# Minibinder designs against a Streptomyces carboxylesterase family protein

Target sequence: MDLLIGTNADEAALYVVPTGRAARITEAEVTAAAARRHPDPAALVAAQRARWPDASPGELLAHLVTDAFTEGSRRLADAHAARSTAGTYAYLFRWRSTAFGGSLGACHCAELPFVFDRTGLPGLRGPQALLGDGELPSDLASHMHRAWTGFAATGDPGWAPYRAGEDRTVQVIDERWRPASL

Starting binder: DRVIVYQSAFPPFGDEDLSEEDLEILKEYLEKLIEIFKKLSSLALRNGDLEAVPSYDSKTGSLDIFIYAKPPSS

A model of the two together, with the target as the first chain:
Amino acid sequence: MDLLIGTNADEAALYVVPTGRAARITEAEVTAAAARRHPDPAALVAAQRARWPDASPGELLAHLVTDAFTEGSRRLADAHAARSTAGTYAYLFRWRSTAFGGSLGACHCAELPFVFDRTGLPGLRGPQALLGDGELPSDLASHMHRAWTGFAATGDPGWAPYRAGEDRTVQVIDERWRPASL
Amino acid sequence: DRVIVYQSAFPPFGDEDLSEEDLEILKEYLEKLIEIFKKLSSLALRNGDLEAVPSYDSKTGSLDIFIYAKPPSS
Repeated sequence: MDLLIGTNADEAALYVVPTGRAARITEAEVTAAAARRHPDPAALVAAQRARWPDASPGELLAHLVTDAFTEGSRRLADAHAARSTAGTYAYLFRWRSTAFGGSLGACHCAELPFVFDRTGLPGLRGPQALLGDGELPSDLASHMHRAWTGFAATGDPGWAPYRAGEDRTVQVIDERWRPASL
Repeated sequence: DRVIVYQSAFPPFGDEDLSEEDLEILKEYLEKLIEIFKKLSSLALRNGDLEAVPSYDSKTGSLDIFIYAKPPSS
């Protein structure tokens, strides 16, 4: 059975940005969240700061929680690629919504209107709406919809299969449709 | 023998991460979003290629979206 799986770059922002929580998160709260997820929370926080040296505590918490989404999806993709003769295909959705002054970013569910080619549905546009009020990419929705429906029809979304290990080929999806090796 | 499109999500936060007040604001925001996504799911079902199934747990604020793919009718 073929698998199409991926994550959004800022998954956790959906839960902390619209509430205003992200602006109120403290360093102590980041450490507490890390302690729930890792036996050495100081090391985990230091690793996150190294990746994002200018991030606020709220942005660090969002990255920490987003990594849990990413890790779960990575483990499933690795297991499927290792144990199945069927295709495994992975993506990283990186298009950033302008909502909440750009803080919402590539949050959880932000890819869905593009997958269904329905970015024009009422309620999606506005300064605090899922897709924000900035200019939308002209071709992104049509490319994503064709890839998902192509996968549904043939098992091939139009990019290279995922391989476990260090050569993890994923489809990077942002303002441009392009493959990447990450 | 069916093609599966899978989008995995964990519950992002428990009560210790969000206050009761924050959860109420989040619920209102997510409820609006879920109504939009129901329109996506309805259209997909009529067109027959993709199905989105939203699952919202109001106690945790967790929103999971499952995307299923069906092969074209032969």

All structures and binding effects here are model predictions, not experimental findings.

## Val5→Ile, Asp22→Ala, Ile36→Leu, Lys39→Glu

Binder Val5 and Lys39 had only marginal contacts. On the first helix, Asp22 formed a salt bridge with target Arg24, and Ile36 rested on target Leu121, Gly123 and Leu124. This variant was dropped, as it was predicted to bind worse. Ala22 lost the bridge and Leu36 kept only Gly123, which probably outweighed Glu39 settling against Leu121.

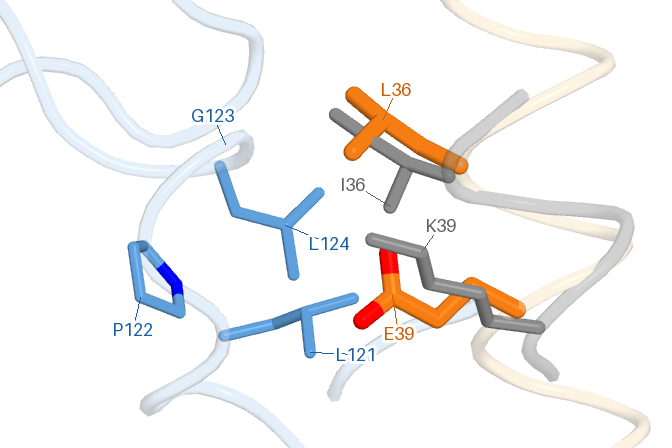
Ile36→Leu and Lys39→Glu beside target Leu121 to Leu124, with old side chains gray, new ones orange and target residues blue. Throughout, dashed lines are the polar contacts of just the one model drawn; the description keeps to bonds found in a majority of the models.

## Ala9→Ser, Pro12→Gly, Leu18→Tyr

In the binder's long loop, Ala9 touched target Phe69, Pro12 touched target Tyr15, and Leu18 grazed target Tyr15 and Arg21. The predicted consequence for complex formation was a gain, making this the parent sequence. Tyr18 hydrogen-bonded to the Tyr15 backbone and lay against Arg21, perhaps outweighing the looser contacts of Ser9 and Gly12.

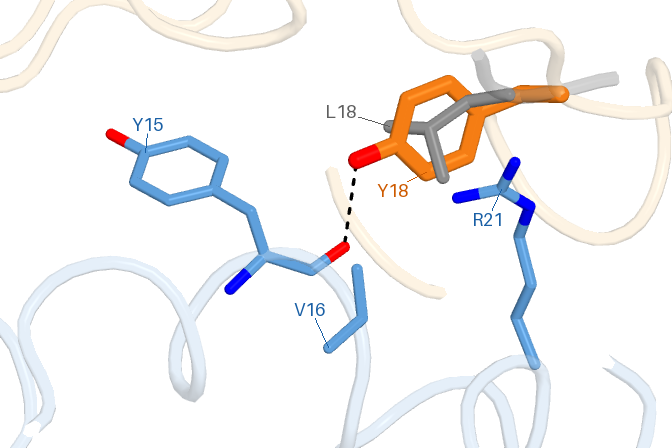
Leu18→Tyr with target Tyr15, Val16 and Arg21.

## Val5→Arg, Asp22→Tyr, Ala52→Ser

Binder Val5 now contacted target Phe151, Asp22 paired with target Arg24, and Ala52 sat on target Phe116. Upon mutation, the complex was predicted to form less readily. Arg5 traded Phe151 for a backbone bond to target Leu4, and Tyr22 could not keep the salt bridge. Ser52 put a hydroxyl against an aromatic surface, another possible cost.

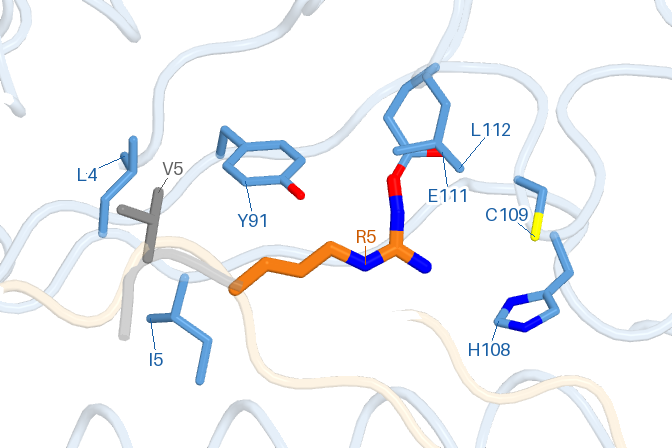
Val5→Arg near target Leu4, Ile5 and Tyr91, with the old binder overlaid on the new pose.

## Phe10→Val, Phe13→Leu, Leu40→Glu

Binder Phe10 lay among target Glu11, Ala12, Tyr15, Phe69 and His108, while Phe13 grazed Tyr15. Leu40 covered target Phe116, Arg118 and Leu121. The variant was set aside for weaker predicted binding. Val10 lost Ala12, Leu13 reached target Val65, and Glu40 retained only Leu121. A carboxylate probably suited that largely nonpolar patch poorly.

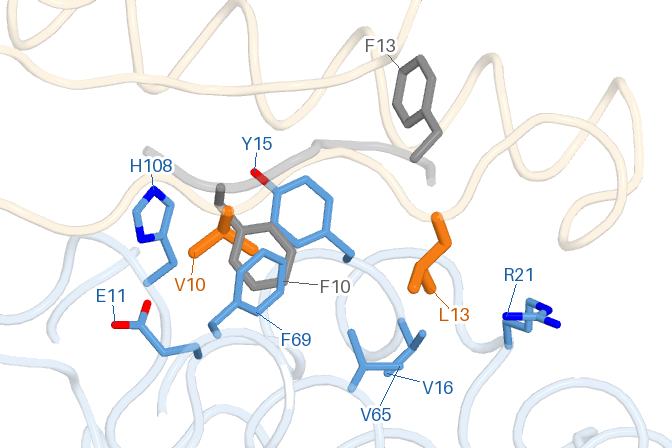
Phe10→Val and Phe13→Leu near target Glu11, Tyr15, Val65 and Phe69.

## Val5→Ile, Leu40→Ile

Binder Val5, on the first strand, touched target Phe151, and helical Leu40 touched target Phe116, Arg118 and Leu121. The modelled effect on complex formation was a gain, and both mutations entered the parent sequence. Ile40 left Arg118 but added target Leu112 and Pro113, whereas Ile5 merely brushed target Leu4. The branching of Ile40 may have fitted the patch better.

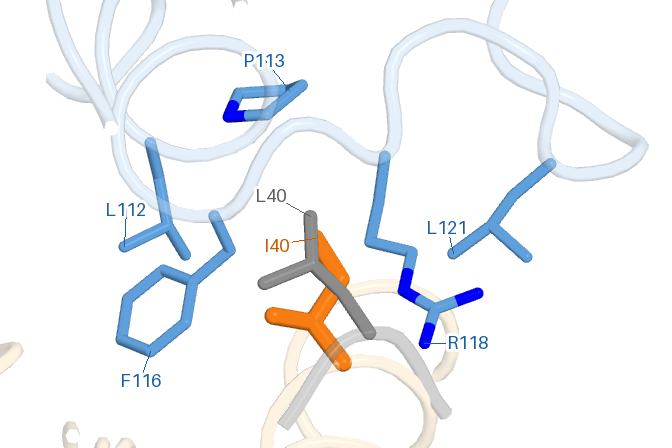
Leu40→Ile with target Leu112, Pro113, Phe116, Arg118 and Leu121.

## Asp1→Asn, Glu16→Asp, Leu26→Thr

Binder Asp1 had no steady contact, Glu16 formed salt bridges with target Arg36 and Arg37, and Leu26 leaned on target Tyr15. With these mutations, the complex was predicted to form far less readily. The shorter Asp16 reached only Arg36. Thr26 still touched Tyr15, but binder Tyr18 lost its hydrogen bond there, suggesting a wider disturbance.

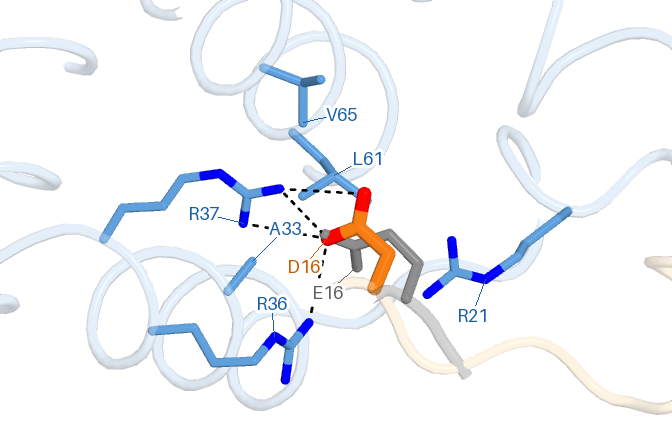
Glu16→Asp near target Arg36, Arg37, Leu61 and Val65.

## Asp1→Gln, Val3→Glu

Binder Asp1 lacked a steady partner, and Val3 touched target Met1. The variant showed no gain and no loss in predicted binding, so the parent sequence stayed. Gln1 remained free and Glu3 kept Met1, suggesting that this end tolerated polar side chains.

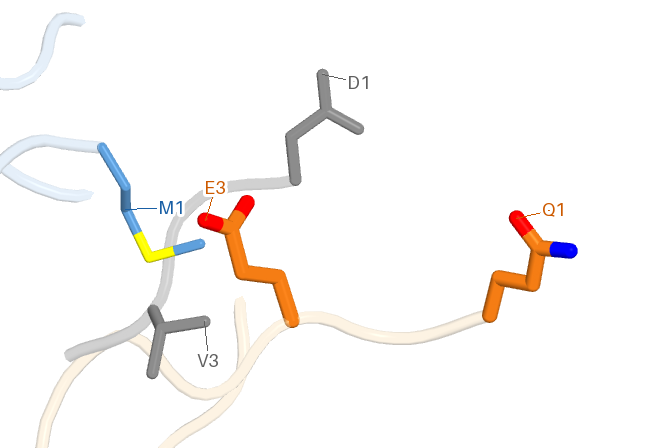
Val3→Glu and Asp1→Gln near target Met1, with the old binder overlaid on the new pose.

## Val3→Met, Tyr18→Met

Binder Val3 contacted target Met1, while Tyr18 lay against target Arg21 and bonded to the target Tyr15 backbone. The predicted consequence for complex formation was a loss. Binder Met3 had no steady contact. Met18 kept Arg21 but, lacking a hydroxyl, gave up the hydrogen bond, a plausible cost.

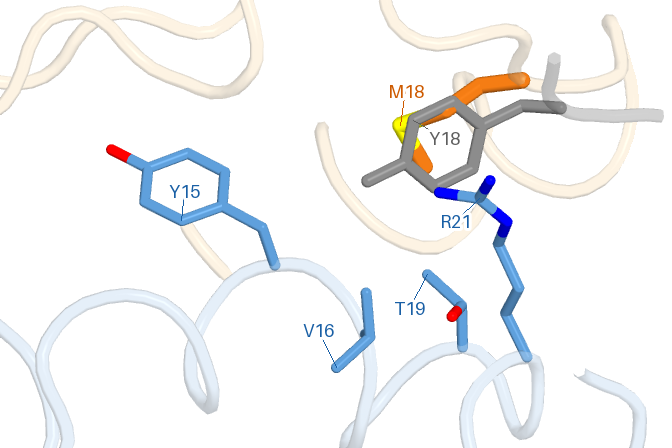
Tyr18→Met with target Tyr15, Val16, Thr19 and Arg21.

## Phe10→Met, Glu16→Phe, Asp22→Glu, Ala52→Leu

Binder Phe10 lay between target Tyr15, Phe69, His108 and their neighbors. Glu16 paired with target Arg36 and Arg37, Asp22 with target Arg24, and Ala52 touched target Phe116. Upon mutation, the complex was predicted to form more readily, and this design became the parent sequence.

Phe16 exchanged the salt bridges for target Tyr15, Val16, Leu61 and Val65. Covering that nonpolar surface may have been worth more than exposed ion pairs. Glu22 preserved its bridge and added target Arg21, Leu52 stayed on Phe116, and Met10 held only Phe69 and His108.

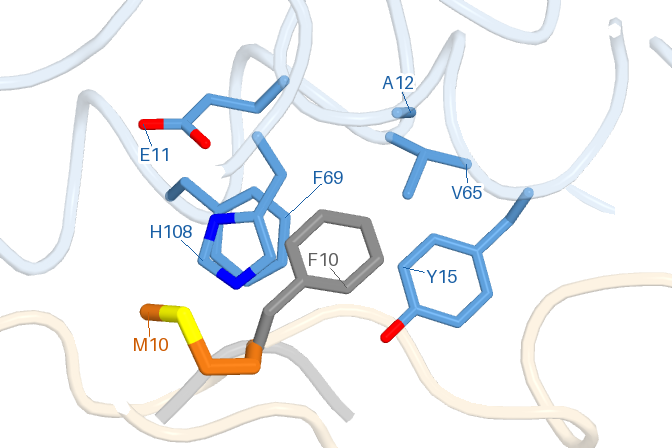
Phe10→Met near target Tyr15, Phe69 and His108.

## Ser9→Gly, Asp17→Val, Leu30→Arg, Leu43→His

Binder Ser9 grazed target Phe69, and the Asp17 backbone bonded to target Arg21. On the helix, Leu30 touched target Leu14 and Tyr15, and Leu43 touched target Arg118 and Leu121. This variant was dropped, with much weaker binding predicted. The loop contacts survived, but Arg30 lost Leu14 and His43 lost Leu121. Polar groups on the helix's hydrophobic face were the likely problem.

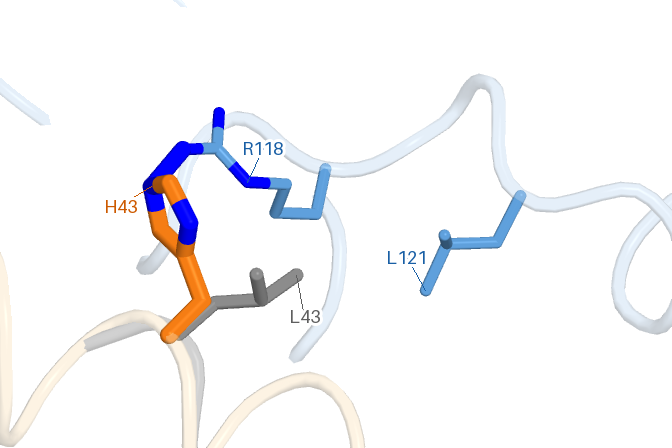
Leu43→His with target Arg118 and Leu121.

## Tyr6→Val, Asp17→Lys, Tyr56→Phe, Ile65→Gly

Binder Tyr6 grazed target Gly6, Asp17 bonded through its backbone to target Arg21, Tyr56 had no steady contact, and Ile65 touched target Cys109 and Leu112. The computed effect on complex formation was a gain, and all four mutations joined the parent sequence.

Val6 packed against target Leu3 and Ile5 and made backbone bonds to target Leu4 and Gly6, while binder Ile4 bonded to the target Asp2 backbone. Valine favors β-strands, and this pairing probably offset the packing lost at Gly65. Lys17 kept its backbone bond, and Phe56 stayed free.

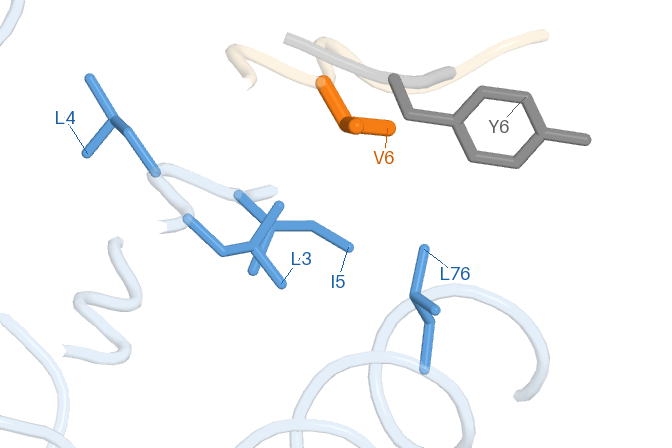
Tyr6→Val with target Leu3, Leu4, Ile5 and Leu76.

## Gly14→Glu, Glu24→Lys, Gly61→Leu

Binder Gly14 and Glu24 had no steady contacts, and the Gly61 backbone bonded to target Tyr15. With these mutations, the complex was predicted to form less readily. Leu61 kept the bond, Glu14 brushed target Arg36, and Lys24 stayed free. These contacts did not explain the loss.

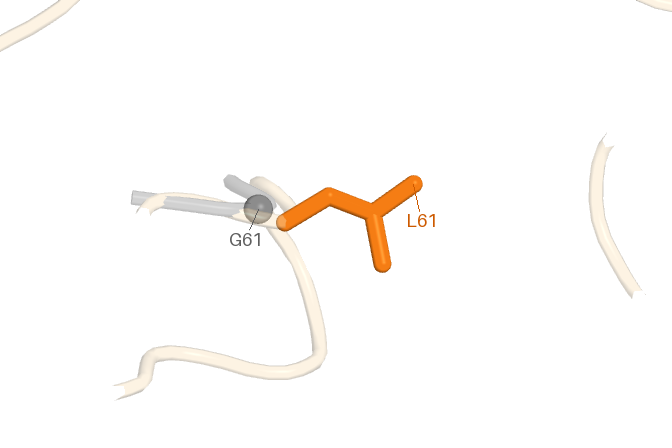
Gly61→Leu, with no target residue close enough to be drawn.

## Gln7→Asp, Asp15→Pro

Binder Gln7 hydrogen-bonded to target Tyr91, Glu111 and Trp148, and Asp15 formed salt bridges with target Arg36 and Arg37. The variant was predicted to bind worse and was discarded. Asp7 lost those bonds and sat near target Glu11, where repulsion was likely. Pro15 traded the bridges for target Val65 and Phe69.

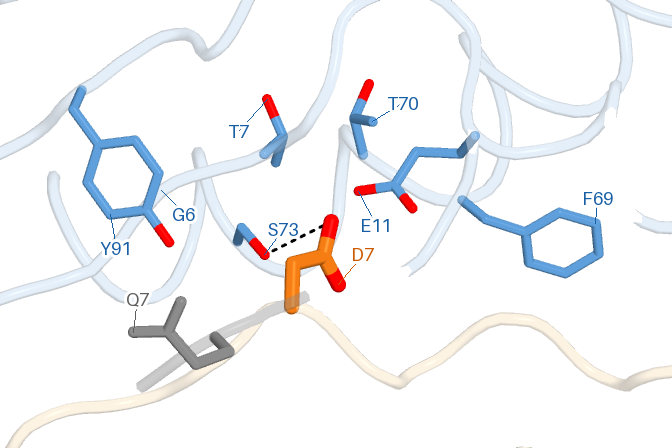
Gln7→Asp near target Glu11, Ser73 and Tyr91.

## Ile40→Leu, Leu50→Ser

Binder Ile40 covered target Pro113, Phe116, Arg118 and Leu121. Leu50, on the second strand, lay against target Phe116, Trp148 and Thr149. The predicted consequence for complex formation was a large loss. Leu40 remained well packed, but Ser50 had no steady contact. Uncovering that aromatic surface probably cost most, though neither mutation was tested alone.

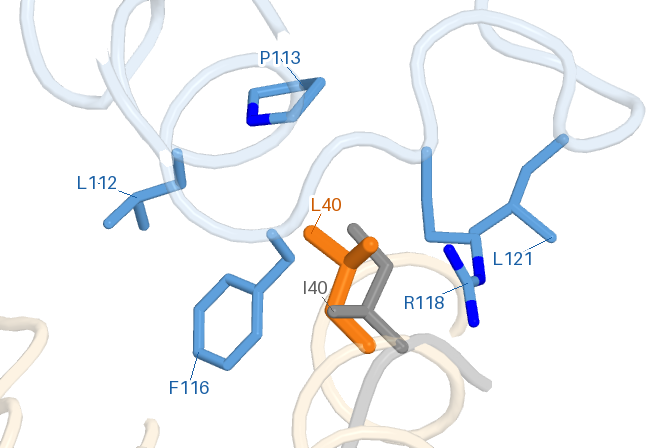
Ile40→Leu with target Leu112, Pro113, Phe116, Arg118 and Leu121.

## Phe13→Lys, Phe66→Lys

Binder Phe13 touched target Tyr15, and Phe66 had no steady partner. Upon mutation, the complex was predicted to form about as readily, and the parent sequence stayed. Lys13 only brushed Tyr15 and Lys66 remained free, so neither ring appeared essential.

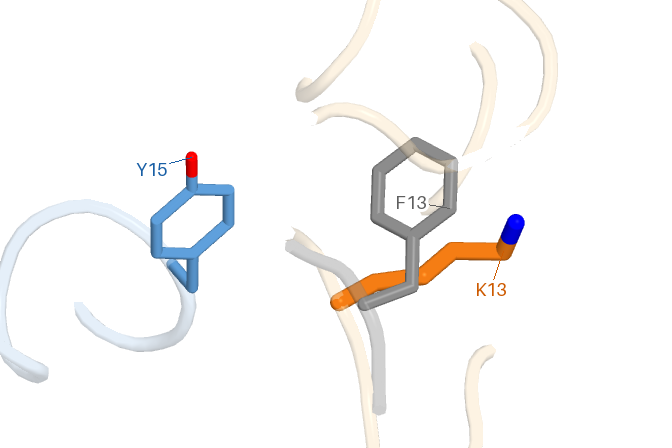
Phe13→Lys beside target Tyr15.

## Val6→Ile, Ser8→Glu, Leu43→Val, Leu63→Val

Binder Val6 and Ser8 paired with the target's first strand, and Ser8 also bonded to target Glu11. Leu43 touched target Arg118 and Leu121, and Leu63 touched target Cys109. The variant was dropped for weaker predicted binding. Strand pairing persisted, but Glu8 bonded to target Ser73 instead, and neighboring Gln7 lost its hydrogen bonds. The shorter Val43 and Val63 lost Leu121 and Cys109, respectively, which may have added to the cost.

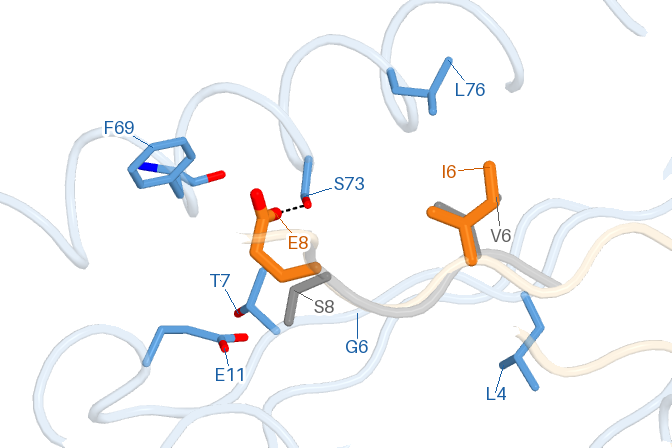
Ser8→Glu and Val6→Ile near target Leu4, Gly6, Glu11 and Ser73.

## Met10→Asp, Ile36→Asp

Binder Met10 lay among target Glu11, Ala12, Tyr15, Phe69 and His108, and Ile36 rested on target Gly123 and Leu124. The modelled effect on complex formation was a large loss. Asp10 hydrogen-bonded to Tyr15 but kept only its His108 packing, while Asp36 stayed against the same nonpolar residues. Partly burying these charges was probably costly.

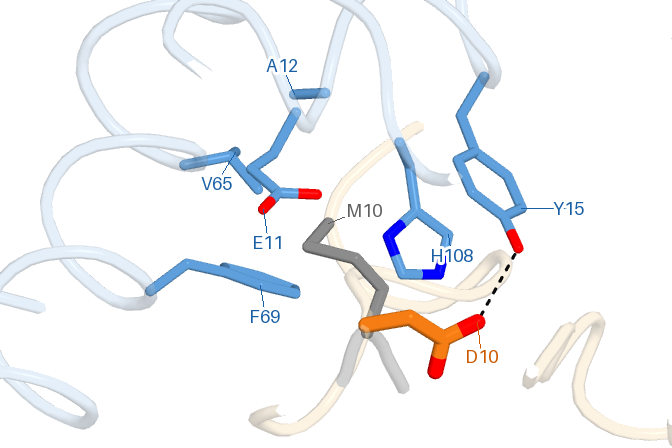
Met10→Asp near target Glu11, Tyr15, Phe69 and His108.

## What the target wants from a binder

The best design came from Tyr6→Val, Asp17→Lys, Tyr56→Phe and Ile65→Gly, on top of the mutations already carried forward. It was predicted to bind far better than the starting binder, with a confidently modelled interface.

Final binder: DRVIIVQSSMPGFGDFKYSEEELEILKEYLEKLIEIFKKISSLALRNGDLELVPSFDSKTGSLDGFIYAKPPSS

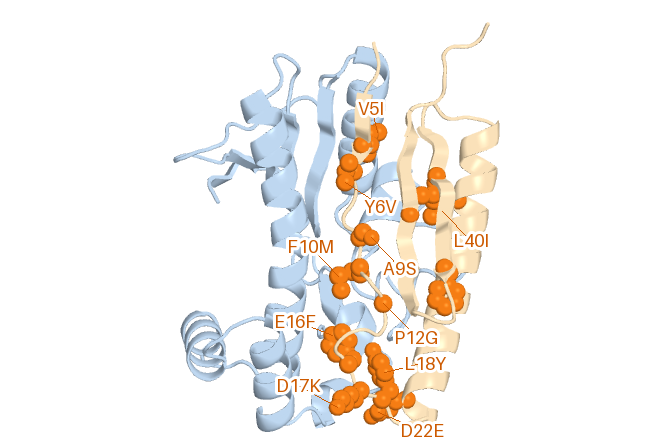
The final complex, with the target pale blue, the binder pale orange and side chains that differ from the start as orange spheres.

Mutations always came in groups, so individual preferences remained inferences. The predictions favored a binder strand, with β-branched residues at 4 to 6, paired along target Asp2 to Gly6. After it, they favored neutral Gln7 bonded to target Tyr91, Glu111 and Trp148, and a small Ser8.

Around target Tyr15, they favored nonpolar Met10 and Phe16, the hydrogen bond of Tyr18, and leucines at 26 and 30. Acidic Asp15 and Glu22 suited the target's Arg36, Arg37 and Arg24. From target Leu112 to Leu124, the preferred cover was hydrophobic: binder Ile36, Ile40, Leu43 and Leu52, with Leu50 spanning target Phe116 and Trp148.

The predictions disfavored acids at binder positions 7, 10, 36 and 40, polar replacements at 30, 43 and 50, and losing the acid at 22. Positions 1, 3, 13 and 66 tolerated polar side chains.